Designing a minibinder against a Trypanosoma cruzi checkpoint protein

The starting design is an 80-residue minibinder that sets a helix and several strands against a checkpoint protein from Trypanosoma cruzi, or possibly one domain of it. All structures and binding outcomes here are predictions drawn from modeled interfaces, not measurements.

Target sequence: MKFKATVRDQRTLASACQACRGIQRRCVIKLHPTRIRFFTSTQFADGMQVWAGCRTQAILSDFQSQSQLQENAIFCEVADISQLFYIMRQAERCPNVTIKLTKNAARRPALRVSMQGVRPHLDISHDVPLRVLSELEVRHISAPLLESEVVQIVLPCLASCQGLWTRSAPPLAIA

Starting binder sequence: GLSEELSLDASEFSSDEEVIDEVIRQAKRLAERGVRFALFVELPSDGLTFYVARISDKTVPISEAFESDADGDFPRLVRQ

Predicted complex (target, then binder):
Amino acid sequence: MKFKATVRDQRTLASACQACRGIQRRCVIKLHPTRIRFFTSTQFADGMQVWAGCRTQAILSDFQSQSQLQENAIFCEVADISQLFYIMRQAERCPNVTIKLTKNAARRPALRVSMQGVRPHLDISHDVPLRVLSELEVRHISAPLLESEVVQIVLPCLASCQGLWTRSAPPLAIA
Amino acid sequence: GLSEELSLDASEFSSDEEVIDEVIRQAKRLAERGVRFALFVELPSDGLTFYVARISDKTVPISEAFESDADGDFPRLVRQ
Repeated sequence: MKFKATVRDQRTLASACQACRGIQRRCVIKLHPTRIRFFTSTQFADGMQVWAGCRTQAILSDFQSQSQLQENAIFCEVADISQLFYIMRQAERCPNVTIKLTKNAARRPALRVSMQGVRPHLDISHDVPLRVLSELEVRHISAPLLESEVVQIVLPCLASCQGLWTRSAPPLAIA
Repeated sequence: GLSEELSLDASEFSSDEEVIDEVIRQAKRLAERGVRFALFVELPSDGLTFYVARISDKTVPISEAFESDADGDFPRLVRQ
């Protein structure tokens, strides 16, 4: 199992981490050739979930993945997405940032973020511990079923958002 | 049931970080009221899309929730 890419947009990666960490520290990152997705773990669904995504080529280049899943997707569960958030914030102005799936000194999976050329002759590397999900675990991941009513906020223009809710039917969000 | 329209004024925010924090704060406020909701956000400057949801117990497998380019940045979960 292999993953490596160059980071093109550290700020967008930090923003995705920020959205998730606002609700739950434990998150899953789906690494895929067309889209990178972040979501809070369904194992700890306390009624709220965050699902974030962006096009892979918008934020990463030289994307390489090899796995047993369809399209060589890799699902990484991180115990604390705040670690990646702060690393991407630290890397925001670094010209050469790579991310790589590796094993640390304890032979455990980690996402290695390498910042090259922070200053002349200065390279920094961070390992974010993670767990790679098995095919069976991936099949048990569930997303909420979204009904036809959708609130969308598009910035910078002012957008009117409508959330529909009811006080009499807690399991049903939209009529 | 009740409905409420959420409106954000872009002039109140100086960064995408502030927008994300405000959306999360509003989601938590709605959740504290026991409300089911879905807030969808598209950040044009970043190309990042996310949603925060507290909705029904109905779910689908993740493989059915997201199609690559057909649904853009939002899952294709309804309207079949």

On the binder's helix, Ile20 and Ile24 rest against the target helix running through Ser15, Gln18, Ala19, Gly22 and Ile23. The binder's second strand pairs with the backbone of target Gln49, Trp51 and Gly53, while its first strand bonds to target Ile153 and its third to target Ala143. Each mutant below carries substitutions in the binder and is compared with the reference, meaning the best design so far.

1. Problem: How does the loop substitution p.Ala10Pro compare with the starting design? Solution: Predicted affinity is about the same, so the start remains the reference. Ala10 only grazes target Leu158, and proline finds no lasting partner. The binder shifts, trading some contacts for others, but there seems to be little to lose at this position.

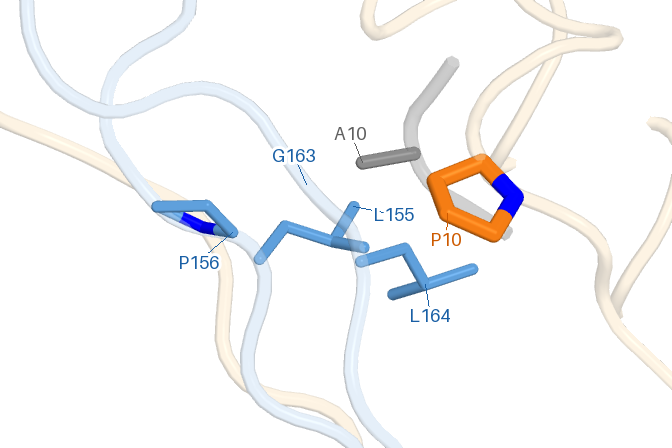
The p.Ala10Pro site, with the old side chain in gray, the new one in orange, and target Leu155, Pro156, Gly163 and Leu164 in blue. Only one of the repeated predictions is pictured each time, with dashes for its possible hydrogen bonds; the text counts only contacts that most of the models share.

2. Problem: What does p.Ile55Pro do in the loop after the second strand? Solution: It is predicted to strengthen binding, and this mutant becomes the reference. Isoleucine lies against target Pro144 and Leu146, whereas proline keeps only Pro144. As the binder resettles, its Asp69 gains a salt bridge to target Lys30 and a hydrogen bond to target His32. Proline's restricted backbone may hold the loop in a helpful shape.

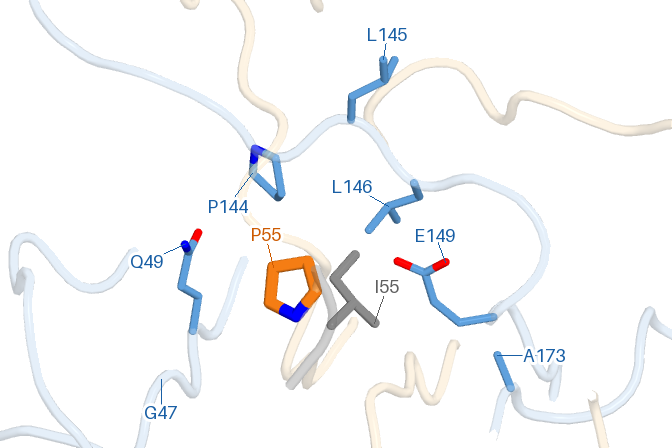
The p.Ile55Pro site, with target residues including Pro144, Leu145 and Leu146.

3. Problem: How do two loop substitutions, p.Glu5His + p.Asp73Gly, fare together? Solution: The result is a predicted loss, and both are dropped. His5 gains packing and a hydrogen bond at target Leu172, where glutamate merely brushes neighboring Pro171. Gly73, however, gives up aspartate's salt bridge to target Arg35 and its backbone bond to target Arg37, which may outweigh that gain.

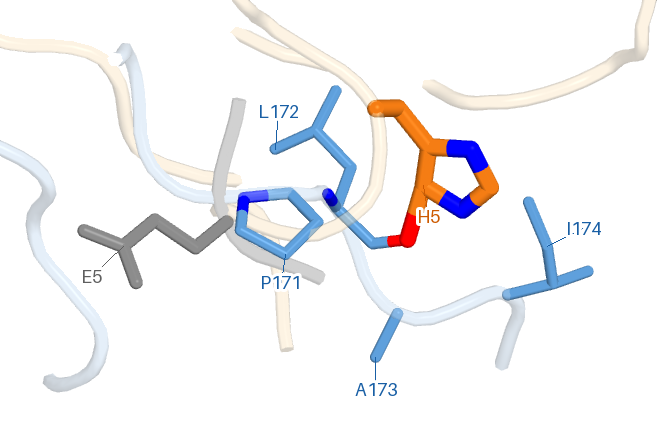
The p.Glu5His site near target Pro171 to Ile174, with the old binder overlaid on the new pose.

4. Problem: What follows from p.Ala10Gly + p.Phe40Met, in a loop and the first strand? Solution: The mutant scores level with the reference and is not kept. Gly10 loses alanine's contact with target Pro156. Met40 lets go of target Leu146 but keeps target Gln152 and the backbone bond to Ile153, adding another to Val151. The aromatic ring appears dispensable.

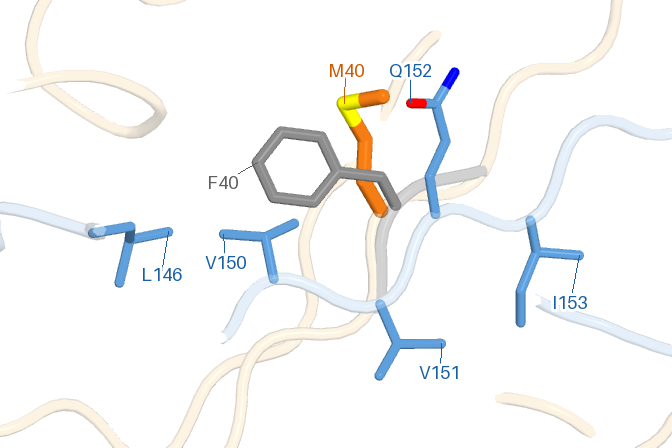
The p.Phe40Met site, with target Leu146 and Val150 to Ile153.

5. Problem: What is the effect of p.Ile20His in the helix? Solution: Predicted affinity is far lower, so isoleucine stays. Histidine still meets target Ser15 and Gln18, even hydrogen bonding to the latter, but it loses Ala19 and the binder moves. A polar ring probably fits this small alanine surface less well than a branched hydrocarbon.

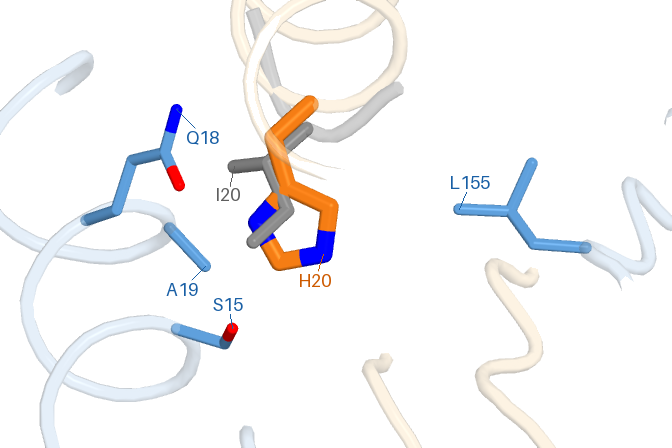
The p.Ile20His site, with target Ser15, Gln18, Ala19 and Leu155.

6. Problem: Where does the loop pair p.Ser3Phe + p.Asp46Met rank? Solution: It roughly ties with the reference, which stands. Both original residues hardly reach the target, while Phe3 settles on target Trp165 and Met46 on target Arg11, Thr12 and Ser15. Losses elsewhere, including binder Pro44 against target Cys157, may offset the added packing.

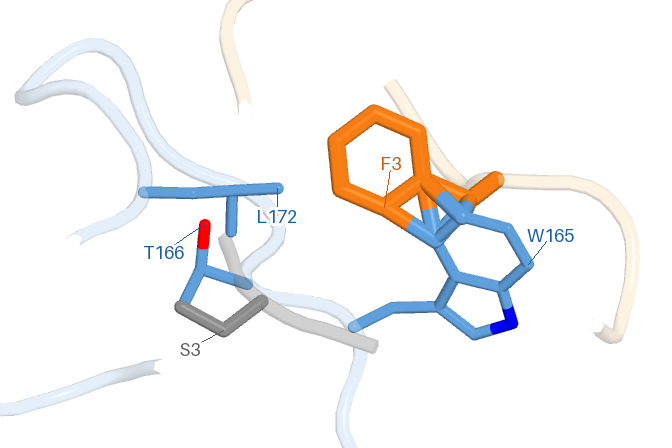
The p.Ser3Phe site near target Trp165, Thr166 and Leu172, with the old binder overlaid.

7. Problem: How does the second strand respond to p.Ala53Lys? Solution: The predicted loss is large, and lysine is rejected. It keeps the backbone bond to target Gln49 and reaches target Pro144 and Leu146, but the binder shifts and its Pro55 leaves target Pro144. Placing a charge beside these nonpolar residues is a plausible cost.

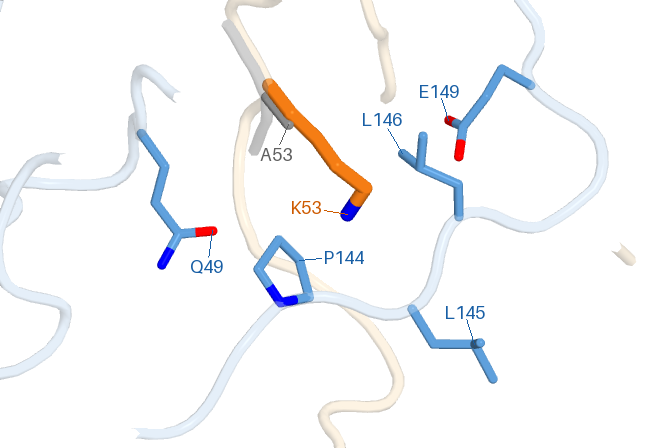
The p.Ala53Lys site, with target residues including Gln49, Pro144 and Leu146.

8. Problem: What happens with p.Glu4Asp + p.Phe40Pro, in the opening loop and first strand? Solution: Predicted binding is essentially unchanged, and neither is retained. Position 4 goes from faint contact to none that lasts. Pro40 still touches target Gln152 but, lacking an amide hydrogen, loses the backbone bond to target Ile153. New packing elsewhere, such as binder Pro75 on target Trp51, may compensate.

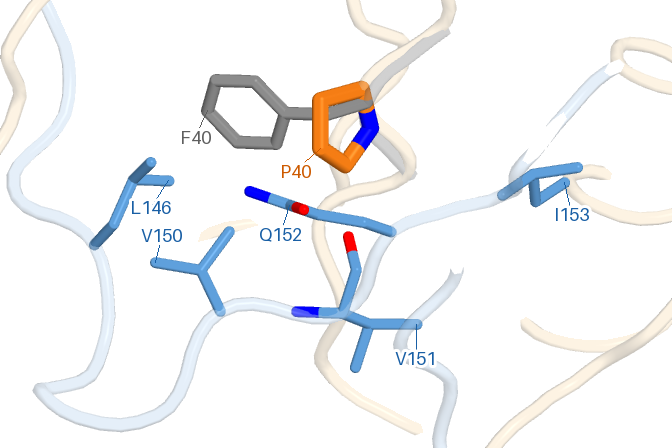
The p.Phe40Pro site, with target Leu146 and Val150 to Ile153.

9. Problem: How does p.Tyr51Arg, in the second strand, compare? Solution: It scores below the reference and is discarded. Tyrosine pairs with the backbone of target Trp51 and lies against Trp51, Pro144 and Leu146. In the shifted complex, arginine instead meets target Val150 and hydrogen bonds to Gln152. An aromatic ring likely suits the original nonpolar patch better than a charged chain.

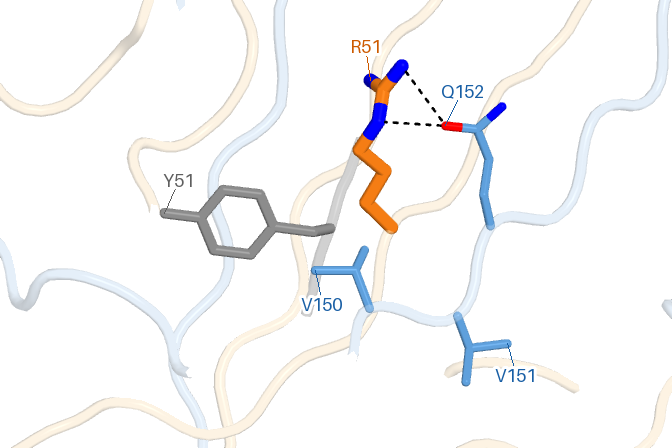
The p.Tyr51Arg site near target Val150, Val151 and Gln152, with the old binder overlaid.

10. Problem: What comes of p.Ser3Ala + p.Glu4Asp, near the amino terminus? Solution: The pair is predicted to weaken binding and is left behind. Neither position holds the target firmly before or after, so the local contacts do not explain the result. The binder does move, and its Leu48 comes away from target Ser15 and Ala16.

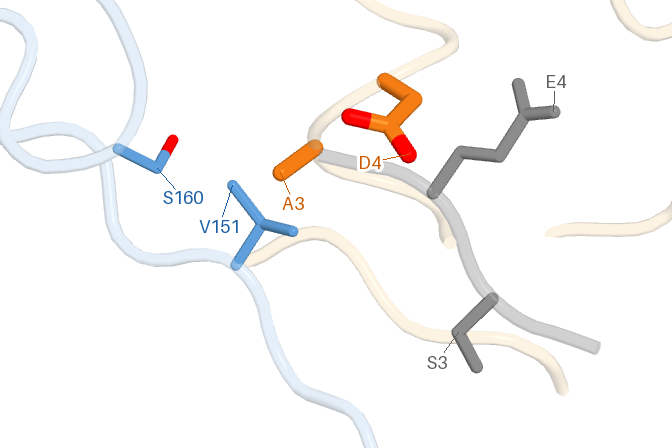
The p.Ser3Ala + p.Glu4Asp sites near target Val151 and Ser160, with the old binder overlaid.

11. Problem: What does the isomer swap p.Leu48Ile do in the second strand? Solution: Predicted affinity is lower, and leucine stays. Leu48 nestles against target Ser15 and Ala16, whereas Ile48 bonds to the backbone of target Leu155. Binder Thr49 also loses its pairing with target Gly53. Branching closer to the backbone may disfavor the strand's original placement.

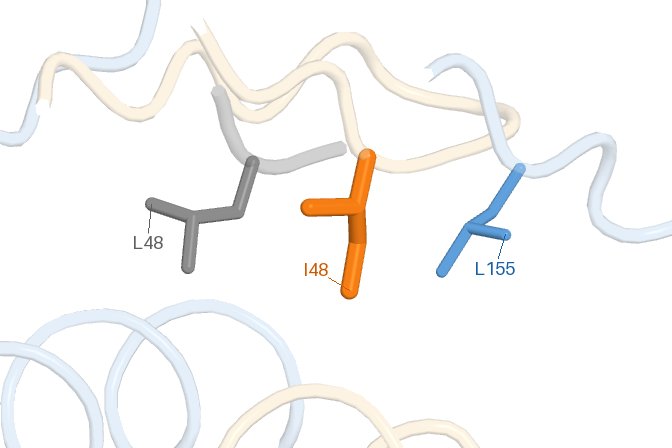
The p.Leu48Ile site near target Leu155, with the old binder overlaid.

12. Problem: How does p.Ala10Gly + p.Phe50Tyr, in a loop and the second strand, turn out? Solution: It scores far below the reference and is dropped. Gly10 again leaves target Pro156. Phe50 covers target Ala19 and Ala52, but Tyr50 ends up at target Ile153. Since glycine is tolerated in mutant 4, suspicion falls on tyrosine's hydroxyl, which may not fit between the alanines, though its effect is not isolated.

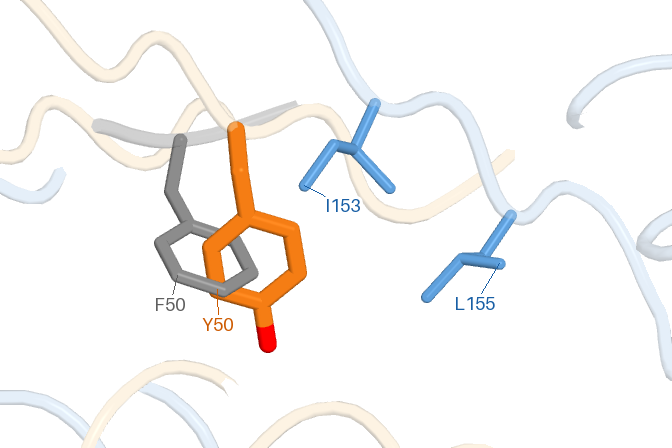
The p.Phe50Tyr site near target Ile153 and Leu155, with the old binder overlaid.

13. Problem: What results from p.Leu48Phe + p.Phe74Tyr, in the second strand and a late loop? Solution: A large predicted loss rules the pair out. Phe48 keeps target Ser15 but exchanges Ala16 for Leu155, and Tyr74 loses a faint touch on target Arg37 and Trp51. As in mutant 11, binder Thr49 and Phe50 lose contacts, suggesting that leucine's shape matters at position 48.

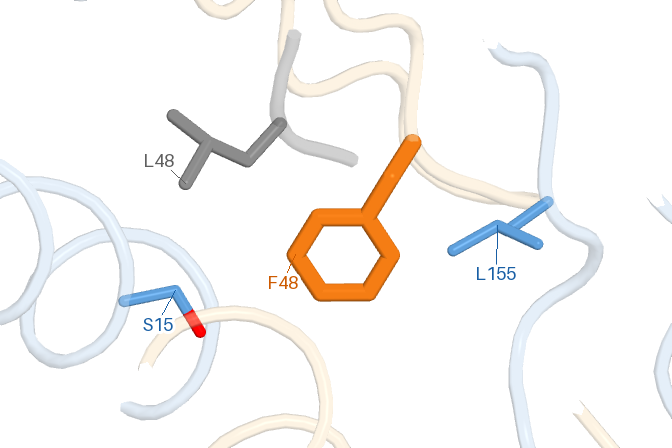
The p.Leu48Phe site near target Ser15 and Leu155, with the old binder overlaid.

14. Problem: Where does the helix substitution p.Ile24Tyr land? Solution: It is predicted to weaken binding greatly, so the reference holds. Tyrosine retains isoleucine's contacts with target Gly22 and Ile23, adding a hydrogen bond to the Gly22 backbone and packing on target Met48. Yet the binder is displaced, its Glu17 losing a bond to target Gln18. The ring may be too bulky where the helices meet.

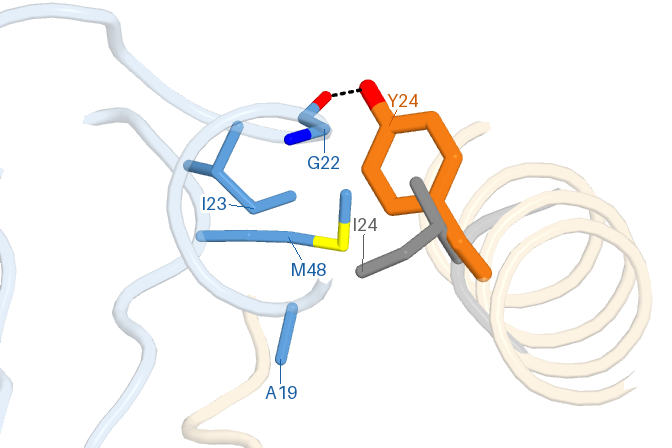
The p.Ile24Tyr site, with target Ala19, Gly22, Ile23 and Met48.

15. Problem: What is the effect of p.Asp16Ile + p.Ala53Leu, in the helix and second strand? Solution: Predicted affinity is higher, and both join Pro55 in the new reference. Ile16 replaces a charge against target Leu158. Leu53 keeps the backbone bond to target Gln49 and reaches target Pro144 and Leu146, as lysine does in mutant 7, but without the charge. Both plausibly improve the nonpolar match, and neither can be credited alone.

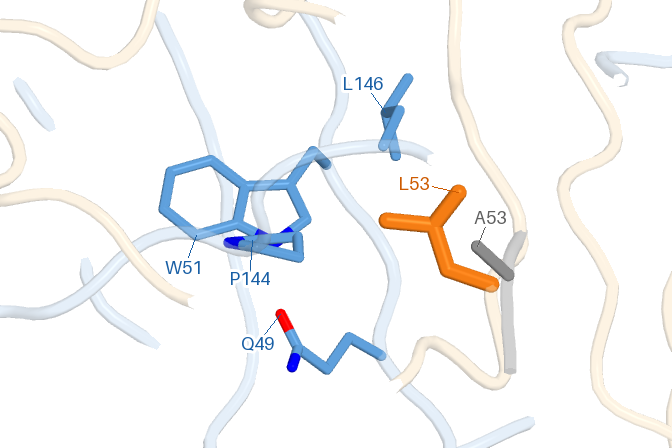
The p.Ala53Leu site, with target Gln49, Trp51, Pro144 and Leu146.

16. Problem: How does p.Ala10Pro + p.Phe50Val, in a loop and the second strand, fare? Solution: Predicted affinity is much lower, and the mutant is set aside. Pro10 loosens alanine's contact with target Trp165. Val50 abandons target Ala19 and Ala52 for the backbone of Ile153, and binder Ala38 unpairs from target Val151. Valine may underfill the space, and the similar result with tyrosine points to a close fit for phenylalanine.

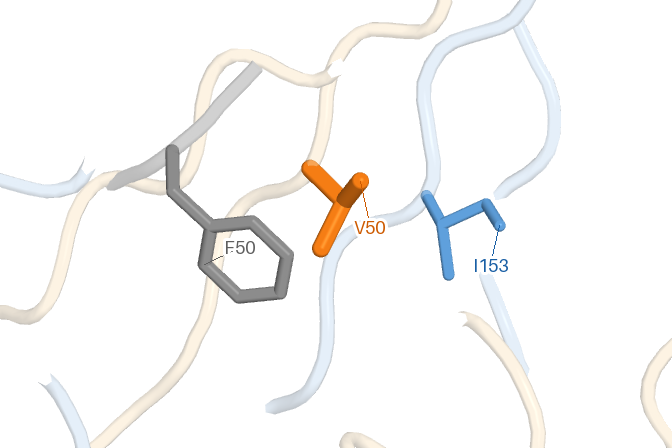
The p.Phe50Val site near target Ile153, with the old binder overlaid.

17. Problem: What follows from p.Ile16Asp + p.Pro55Leu, in the helix and a loop? Solution: The mutant scores below the reference, so Ile16 and Pro55 remain. Aspartate only skims target Leu158, where isoleucine sits firmly. Leu55 adds target Leu146 and Val150 to Pro144, but the shifted binder brings its Asp46 near the like charge of target Asp9. Lost packing at 16, lost rigidity at 55, or both could be responsible.

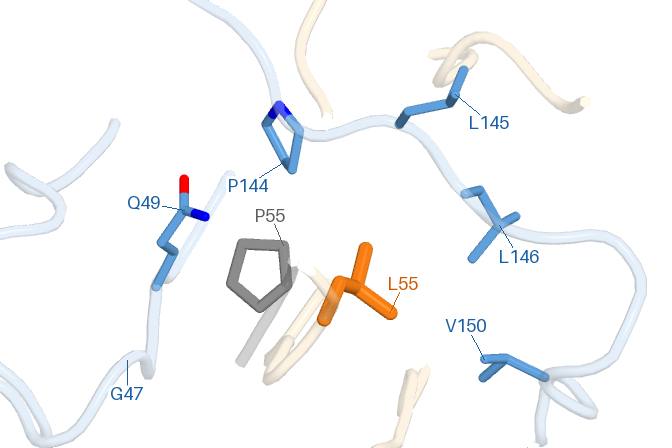
The p.Pro55Leu site, with target residues including Pro144, Leu146 and Val150.

18. Problem: What does the loop substitution p.Ala10Pro do alone in the current reference? Solution: Predicted binding holds steady, and alanine is kept. Proline trades target Trp165 for nearby Gly163 and Leu164, apparently an even exchange. This suggests that the loss in mutant 16 comes mainly from p.Phe50Val.

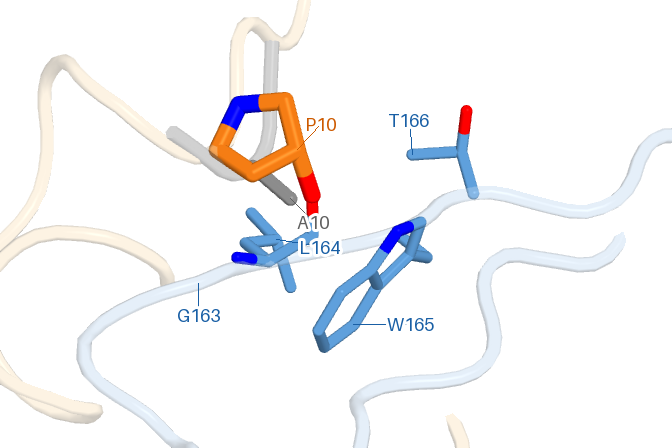
The p.Ala10Pro site, with target Gly163 to Thr166.

The best design overall is mutant 15, which carries p.Asp16Ile + p.Ala53Leu + p.Ile55Pro. It scores far above the start, and its interface is modeled with confidence.

Final binder sequence: GLSEELSLDASEFSSIEEVIDEVIRQAKRLAERGVRFALFVELPSDGLTFYVLRPSDKTVPISEAFESDADGDFPRLVRQ

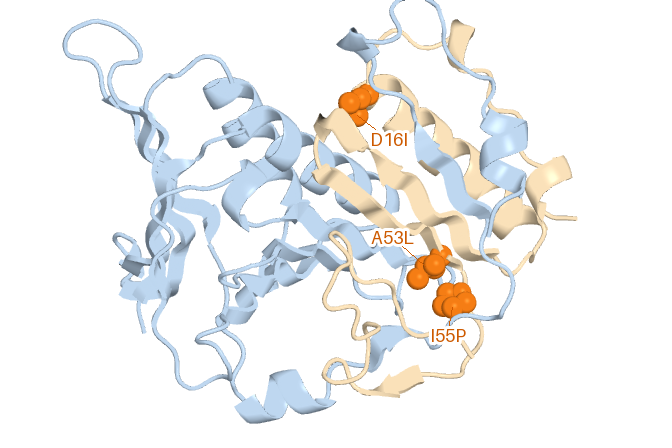
The whole final complex, with the target in pale blue, the binder in pale orange, and side chains that differ from the start as orange spheres.

The predictions favor a binder that pairs backbone to backbone along three target stretches: Gln49 to Gly53, Ile141 to Leu146, and Val151 to Leu155. Against the target helix, they favor closely fitted nonpolar side chains, namely binder Ile20, Ile24, Leu48 and Phe50. Every mutant that alters one of these scores lower, even when it makes a new hydrogen bond.

Around target Trp51, Pro144 and Leu146, the favored binder has an aromatic Tyr51, a nonpolar Leu53 and a rigid Pro55. Ile16 suits target Leu158, although its benefit is seen only together with Leu53. Binder positions 10 and 40 appear tolerant, while Asp73, near target Arg35, is probably worth keeping.

The predictions argue against positive charge at binder positions 51 and 53, polar or bulky rings at 20 and 24, and changes of shape at 48 and 50. Added contacts alone are a poor guide, because a side chain that reaches more of the target can also unseat the rest of the interface.